The target was the arsenical resistance operon transcriptional repressor ArsD, from unclassified Chloroflexota.

Target sequence: MNPTIRVTVIDDSQAEKCEGRCGLDLSRRETFISAAEALDRLFAGRVQLQYHELSDPQVGASYPDIAQKVATGSLALPLLLVNGKVRISGYFDIDLMQRVIQTEMEIEEP

Starting nanobody, numbered sequentially along the chain: QVQLQESGGGLVQAGSSLRLACAATGSSFIFFAIGWYRQAPGKQRGMVAIIRISGITNYADSVKGRFTISRDNAKNTVYLQMNSLKPEDTATYYCHARTGPWSPDPDEPLDYWGQGTQVTVSS

Modelled complex:
């Protein structure tokens, strides 16, 4: 049985909106569901997608190093974590997300 | 914060049909997989049917062709249509959901179980 890969997105839905092309906004419920459906099909149920709102005090308390780095500008939202490790900072869309997850699976399997 | 409530169980004769329902309630409910497991006395709980967030379904070999899992997202309800019931289908049927919270609580449990509903099939 292959272990589930945890993919966590951390973002702040209350932050000022970007102009022009924005990345994937997983704070929107329907966008989250669509992304989760796509990842489930692509990775045969191995990916479990989570979204955490950084402005929520419970999330900040659970990710204090990330909250500090975002506050100081060392990391830019949104963040994508794969199995707890930050893999993308600042921008991603569904295609980049899929590619990063696929690369992580290949590194862990060989 | 997710609660699962099963219904539709009962006592029926072999060859009959039953439809189980699992109603899910809870504020941030999104499930990655939801379905049915069953446990007969003296046996381990085993998978019966699962429907994943993508819509892909999986069935235990013993129920393929007789059982159909489906979902109604508007009612947050998953159904198990059980046709051509056999005495060996007698068990307590449990609804199970694997959820991933959509913000804000990273500590919320990912797996939820219902209390179970009894299905008894007499010969």
């Amino acid at each position: 049985m292959n272990p589930t890969i945890r993919v966590t997105v951390i973002d702040d839905s209350q932050a000022e909106k970007c102009e022009g092309r924005c990345g994937l906004d997983l704070s929107r419920r329907e966008t989250f569901i669509s992304a989760a459906e796509a990842l489930d099909r692509l990775f045969a149920g191995r990916v479990q997608l989570q979204y955490h709102e950084l402005s929520d005090p419970q999330v900040g308390a659970s990710y204090p190093d990330i909250a500090q780095k975002v506050a100081t500008g060392s990391l830019a939202l949104p963040l994508l974590l794969v199995n707890g490790k930050v893999r993308i900072s600042g921008y991603f869309d569904i295609d980049l997300m899929q590619r990063v997850i696929q690369t992580e699976m290949e590194i862990e399997e060989p | 914060q997710v609660q699962l409530q099963e219904s539709g169980g009962g006592l029926v004769q072999a060859g009959s049909s039953l439809r189980l329902a699992c109603a899910a309630t809870g504020s941030s409910f999104i499930f990655f997989a939801i379905g049915w497991y069953r446990q007969a006395p003296g046996k381990q709980r085993g998978m019966v049917a699962i429907i994943r967030i993508s819509g892909i379904t999986n069935y235990a070999d013993s129920v393929k062709g007789r059982f159909t899992i489906s979902r109604d997202n508007a009612k947050n309800t998953v159904y198990l249509q059980m046709n051509s019931l056999k005495p060996e289908d007698t068990a307590t049927y449990y609804c199970h959901a694997r959820t991933g919270p959509w913000s804000p609580d990273p500590d919320e449990p990912l797996d939820y179980w219902g209390q179970g509903t009894q299905v008894t099939v007499s010969s």

All structures and effects on binding described here came from computation, and none was measured in an experiment.

## Design 1: S103I

S103I, in the binder's CDR3, was predicted to bind much more weakly than the starting design. The serine had only grazed target strand residues Y51, H52 and E53, and the variant could not be placed reliably. A branched, greasy side chain may have suited this fairly polar patch poorly.

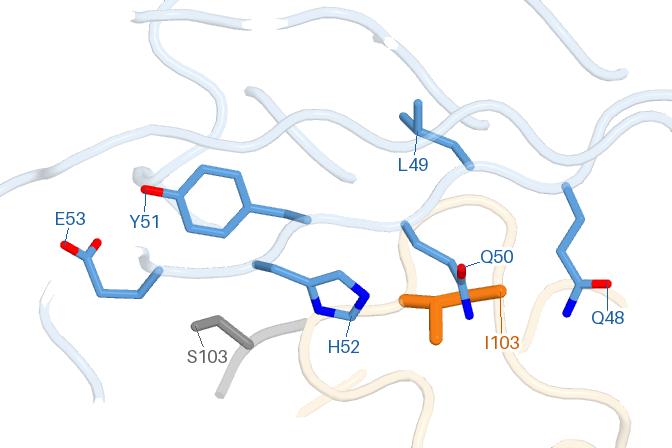
S103I overlaid on the earlier pose near target Y51, H52 and E53, with the old side chain gray, the new one orange and target residues blue. Dashes in these pictures mark polar contacts in a single prediction; only those that persist from model to model count as bonds in the text.

## Design 2: W102Y

Predicted binding was essentially unchanged by W102Y in CDR3. The tryptophan had hydrogen-bonded to the backbone of target L26 and rested against S27, R28, R29, F32 and Y51. Tyrosine merely brushed target H52, while binder S54 gained a backbone hydrogen bond to target R41. These contacts did not readily explain the tie, and the starting design remained the current lead.

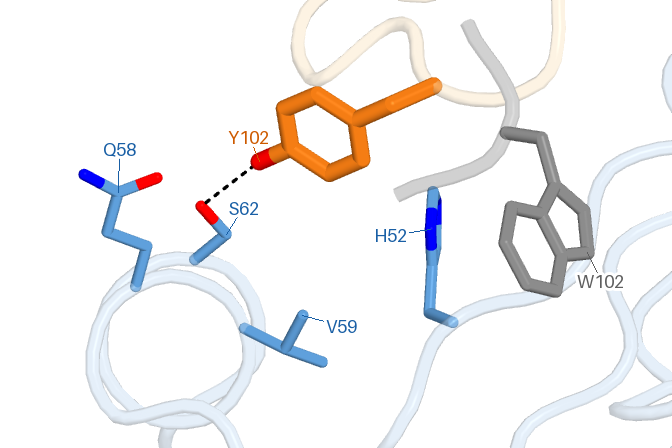
W102Y near target H52 and Q58, with the old binder overlaid on the new pose.

## Design 3: R52E

The CDR2 swap R52E gave a design predicted to bind far more weakly. Arginine had formed a salt bridge with target D40 and lain against A44 and G45. Glutamate yielded no dependable model, probably because it turned that attraction into repulsion.

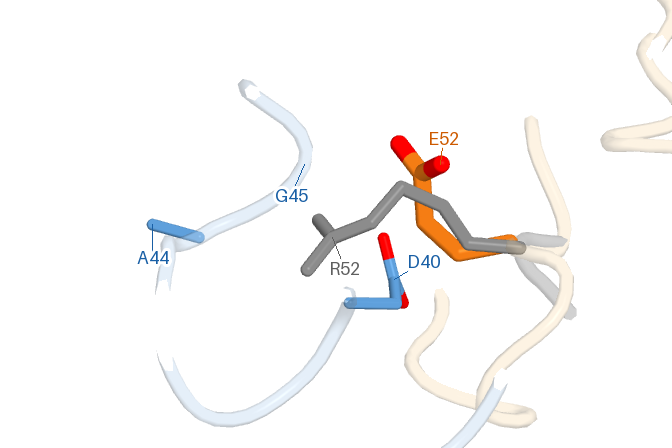
R52E overlaid on the earlier pose beside target D40, A44 and G45.

## Design 4: I53T

With I53T, also in CDR2, the binder was predicted to bind much more weakly. Isoleucine had covered A36, E37 and D40 on a target helix, and the variant found no convincing placement. Threonine, smaller and more polar, presumably buried too little of that surface.

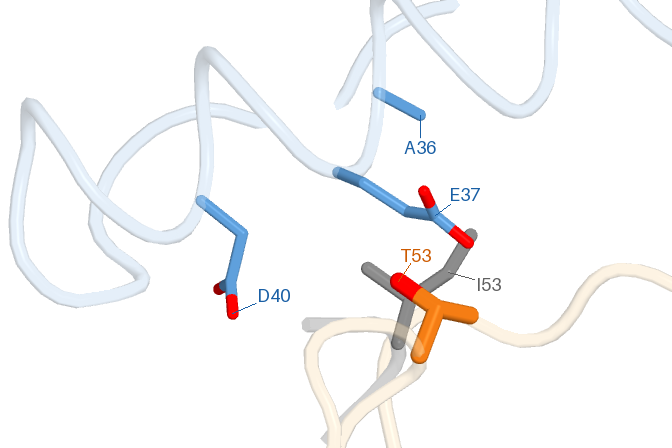
I53T overlaid on the earlier pose beside target A36, E37 and D40.

## Design 5: I30L

I30L, in CDR1, was predicted to bind more weakly. Isoleucine had nestled against R29 and F32 of the same target helix, whereas leucine left the complex uncertain. The two are equal in size, so branching pattern appeared to matter.

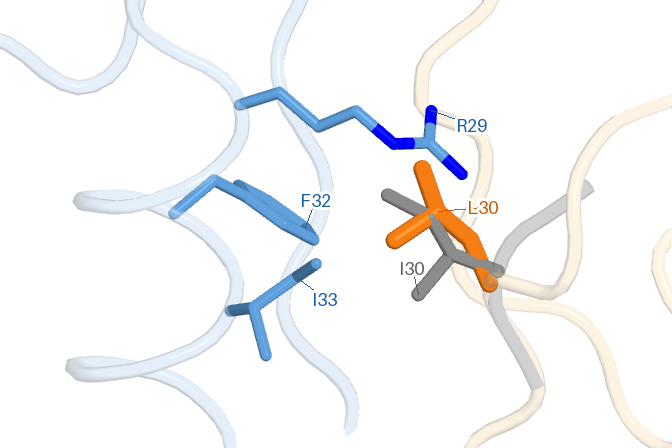
I30L beside target R29, F32 and I33.

## Design 6: T99G

The CDR3 variant T99G was predicted to bind far more weakly and had no trustworthy pose. Threonine had hydrogen-bonded to target Q48 through its backbone. Glycine can make that bond too, so the cost may have come from a more flexible loop.

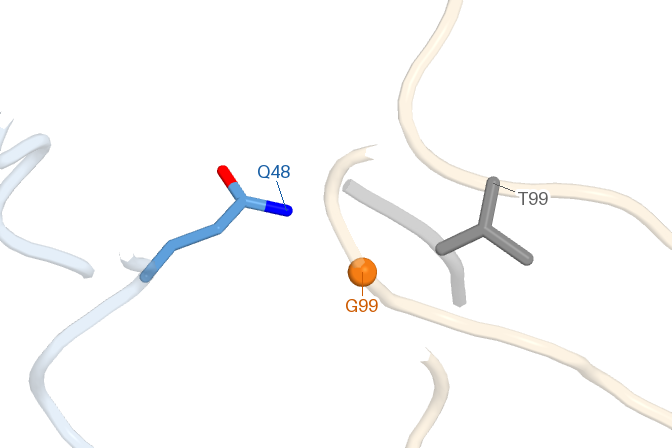
T99G beside target Q48.

## Design 7: I30N

A second CDR1 swap, I30N, was predicted to bind more weakly than the current lead. Its position on the target was unresolved. Asparagine offered a polar amide where isoleucine had met target R29 and F32, and together with the leucine result this suggested a need for both nonpolar character and a particular shape.

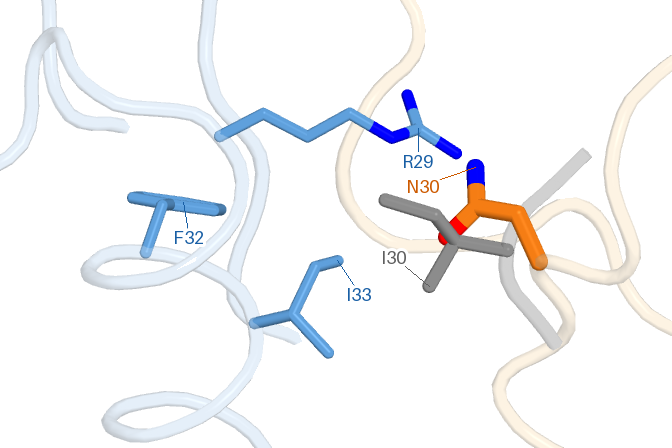
I30N beside target R29, F32 and I33.

## Design 8: G100L

G100L, in CDR3, was predicted to bind much more tightly and became the current lead. Glycine had scarcely reached target Q48, but leucine settled against both Q48 and target F32, plausibly filling space between strand and helix. The binder's own F32 shifted from target F32 and L49 toward G45. Binder T99 lost its backbone bond to Q48, which was evidently dispensable.

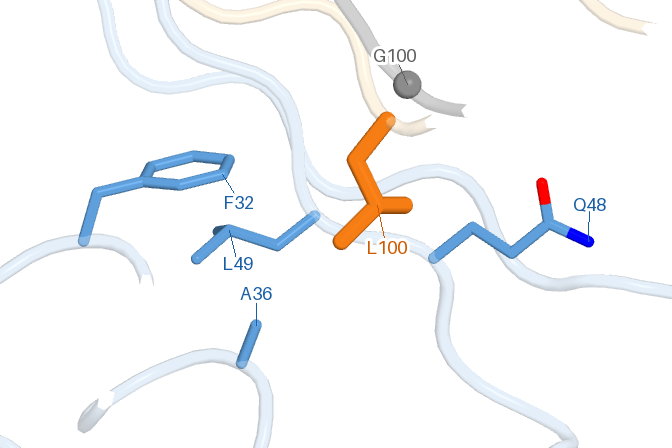
G100L among target F32, A36, Q48 and L49.

## Design 9: P101L

Added to the new lead, P101L was predicted to bind far more weakly. This CDR3 proline had leaned on target Q50 and made a backbone-to-backbone hydrogen bond with Y51. Leucine produced no reliable complex, perhaps because the proline ring had held the loop in shape for that pairing.

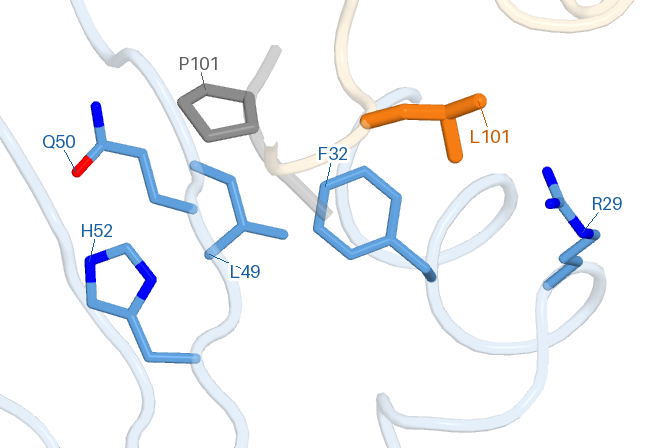
P101L near target L49, Q50 and H52.

## Design 10: P101Q

P101Q was likewise predicted to bind much more weakly. The variant could not be positioned with confidence against target Q50 and Y51. Polar and nonpolar replacements had now fared alike, pointing to proline's rigidity as the likely missing property.

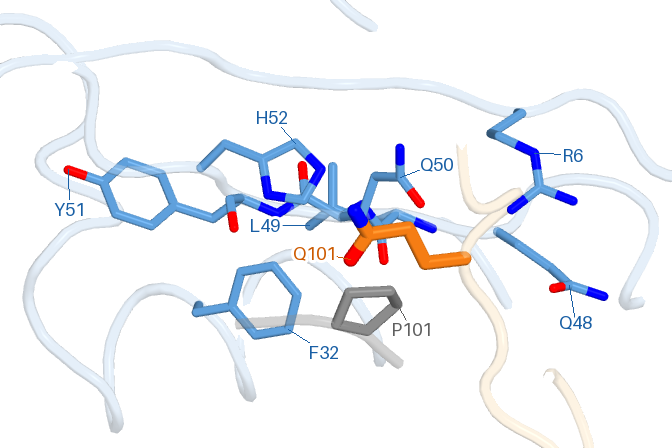
P101Q overlaid on the earlier pose near target Q50, Y51 and H52.

## Design 11: W102L

The design carrying W102L was predicted to bind far more weakly, and its pose was uncertain. Leucine lacked both the ring NH that had bonded to target L26 and the broad face that had met S27, R28, R29, F32 and Y51. Since tyrosine had been tolerated earlier, an aromatic ring may have mattered more than those exact contacts.

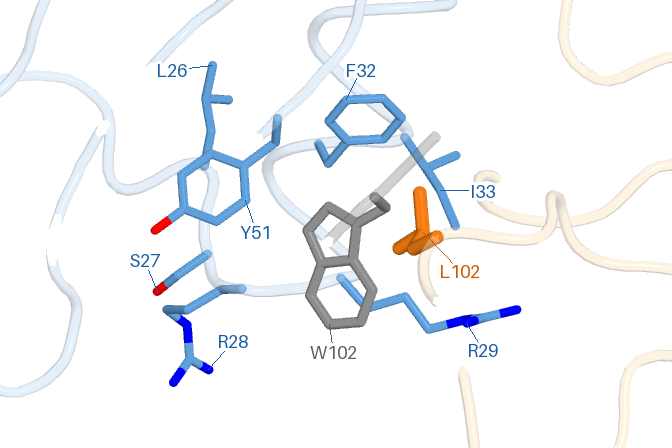
W102L among target L26, S27, R28, R29, F32 and Y51.

## Design 12: S54E

S54E, in CDR2, was predicted to bind much more weakly. Serine had sat against target D40, hydrogen-bonding to it through both backbone and side chain. Glutamate gave no credible placement, probably because it replaced a small donor with a longer, negative group beside an aspartate.

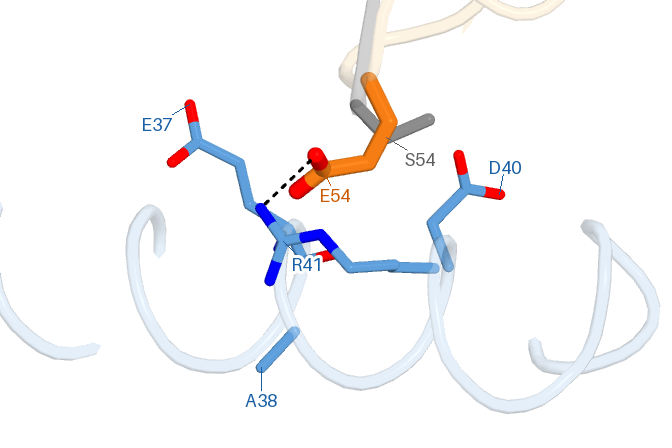
S54E near target E37, D40 and R41.

## Design 13: S103R

With S103R, the binder was predicted to bind far more tightly. In the current lead, the serine had touched target Y51 and paired with its backbone. Arginine kept both interactions, extended along target E53 and formed a salt bridge with D56, while binder P104 came to rest on target H52. A long, positive side chain seemed to suit this acidic patch as isoleucine had not. G100L/S103R became the current lead.

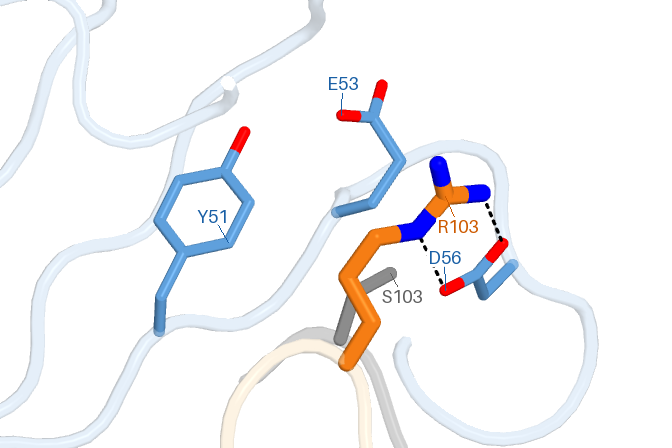
S103R beside target Y51, E53 and D56.

## Design 14: L100I

L100I was predicted to bind more weakly than that lead. Isoleucine still met target F32 but lost leucine's contact with Q48. Branching closer to the backbone apparently kept it from spanning helix and strand.

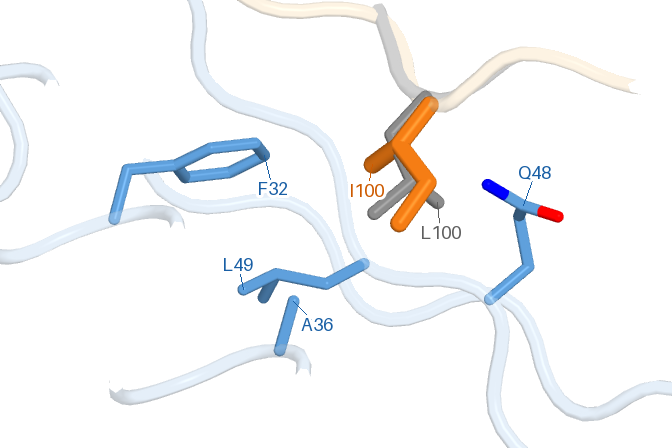
L100I among target F32, A36, Q48 and L49.

## Design 15: S28T

The CDR1 swap S28T was predicted to bind about as tightly as the current lead, and was not kept. Serine had hydrogen-bonded to target R29, which threonine only skimmed. That bond therefore seemed to contribute little.

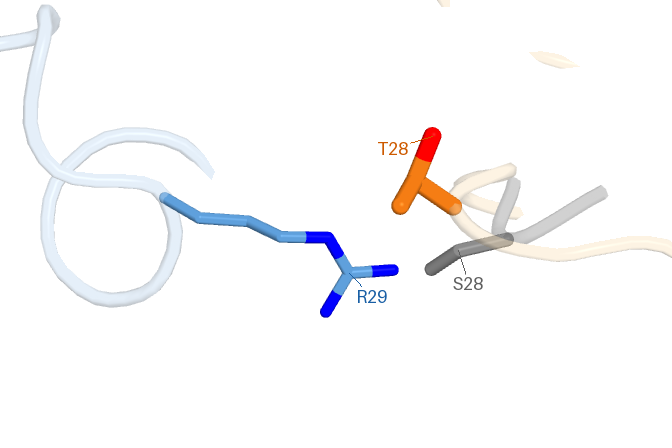
S28T beside target R29.

## Design 16: P101Q

Tried again, now on G100L/S103R, P101Q was predicted to bind much more weakly. Glutamine kept the contact with target Q50 and the backbone pairing with Y51, and even added a hydrogen bond to Q50. Elsewhere, binder F29 lost its backbone bond to target R29, I30 left target F32, and L100 left target Q48. Proline thus appeared to organize contacts beyond its own.

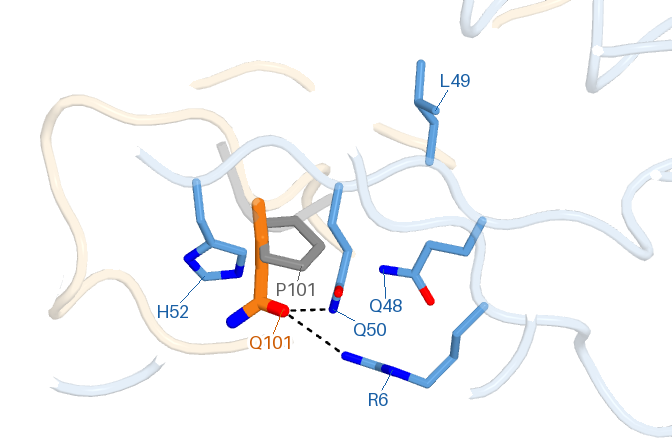
P101Q near target Q48, Q50 and H52.

## Design 17: L100W

L100W was predicted to bind far more weakly. Tryptophan lay along target Q48, L49 and Q50 and hydrogen-bonded to the L49 backbone, but gave up leucine's contact with target F32. Binder S28 also lost its bond to target R29. The large ring was probably a poor fit for the space leucine had filled.

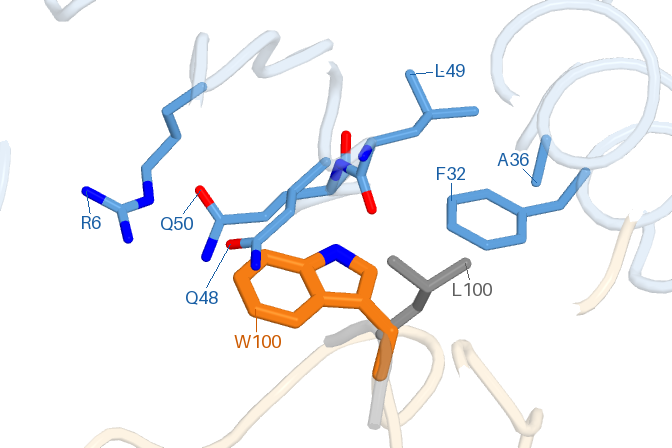
L100W among target F32, Q48, L49 and Q50.

## Design 18: R98D

The CDR3 charge reversal R98D was predicted to bind much more weakly. Arginine had hydrogen-bonded to target Q48, whereas the shorter aspartate made no lasting contact. Binder S54 gained a contact with target R41, but the bond from S28 to target R29 and the salt bridge from R103 to target D56 disappeared, suggesting a wider shift in the fit.

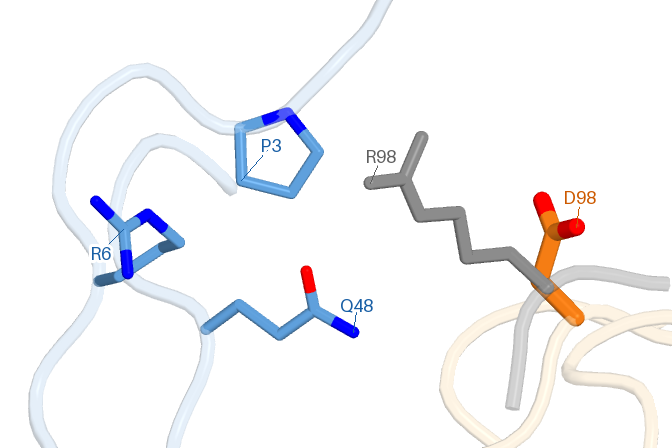
R98D near target P3, R6 and Q48.

## Design 19: L100F

With L100F, the design was predicted to bind far more weakly. Phenylalanine kept leucine's contacts with target F32 and Q48 and added A36 and L49. However, binder P101 lost its backbone pairing with target Y51, R103 left target E53, and S28 lost its bond to target R29. As with tryptophan, extra bulk seemed to disturb the rest of the interface.

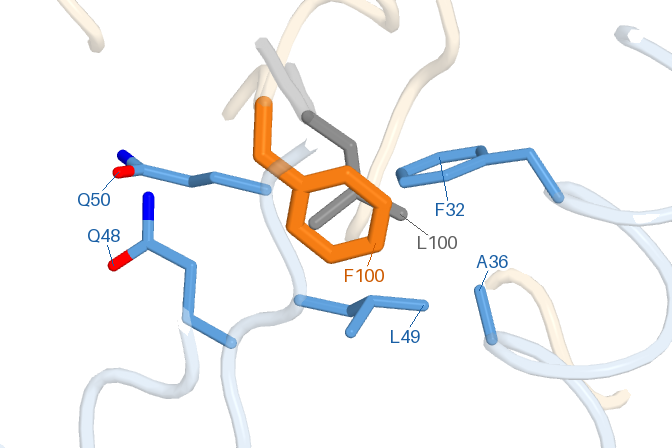
L100F among target F32, A36, Q48 and L49.

## The best design and what the target favors

The best design overall was G100L/S103R, predicted to bind much more tightly than the starting nanobody and modelled with a confident interface.

Final sequence: QVQLQESGGGLVQAGSSLRLACAATGSSFIFFAIGWYRQAPGKQRGMVAIIRISGITNYADSVKGRFTISRDNAKNTVYLQMNSLKPEDTATYYCHARTLPWRPDPDEPLDYWGQGTQVTVSS

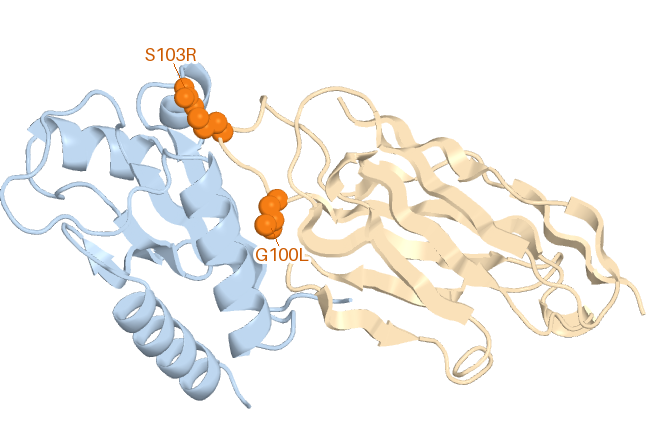
The final complex, with the target pale blue, the binder pale orange and the side chains changed from the start as orange spheres.

The predictions favored a CDR3 laid along the target's Q48–E53 strand. They preferred leucine at binder position 100, spanning target F32 and Q48, proline at 101 beside the backbone pairing with Y51, and arginine at 103 to reach E53 and D56. Binder R98 and T99 were best retained. Position 102 appeared to need an aromatic ring, although tyrosine was tried only on the starting design.

Along the target helix, the predictions favored isoleucine at binder positions 30 and 53. Around target D40 they favored the positive R52 and the small hydrogen-bond donor S54, while binder position 28 accepted serine or threonine.

They disfavored acidic residues at binder positions 52, 54 and 98, swaps likely to loosen CDR3 at 99 or 101, isoleucine at 100 or 103, and aromatic bulk at 100. Extra local contacts were not predicted to help when the surrounding interface gave way to accommodate them.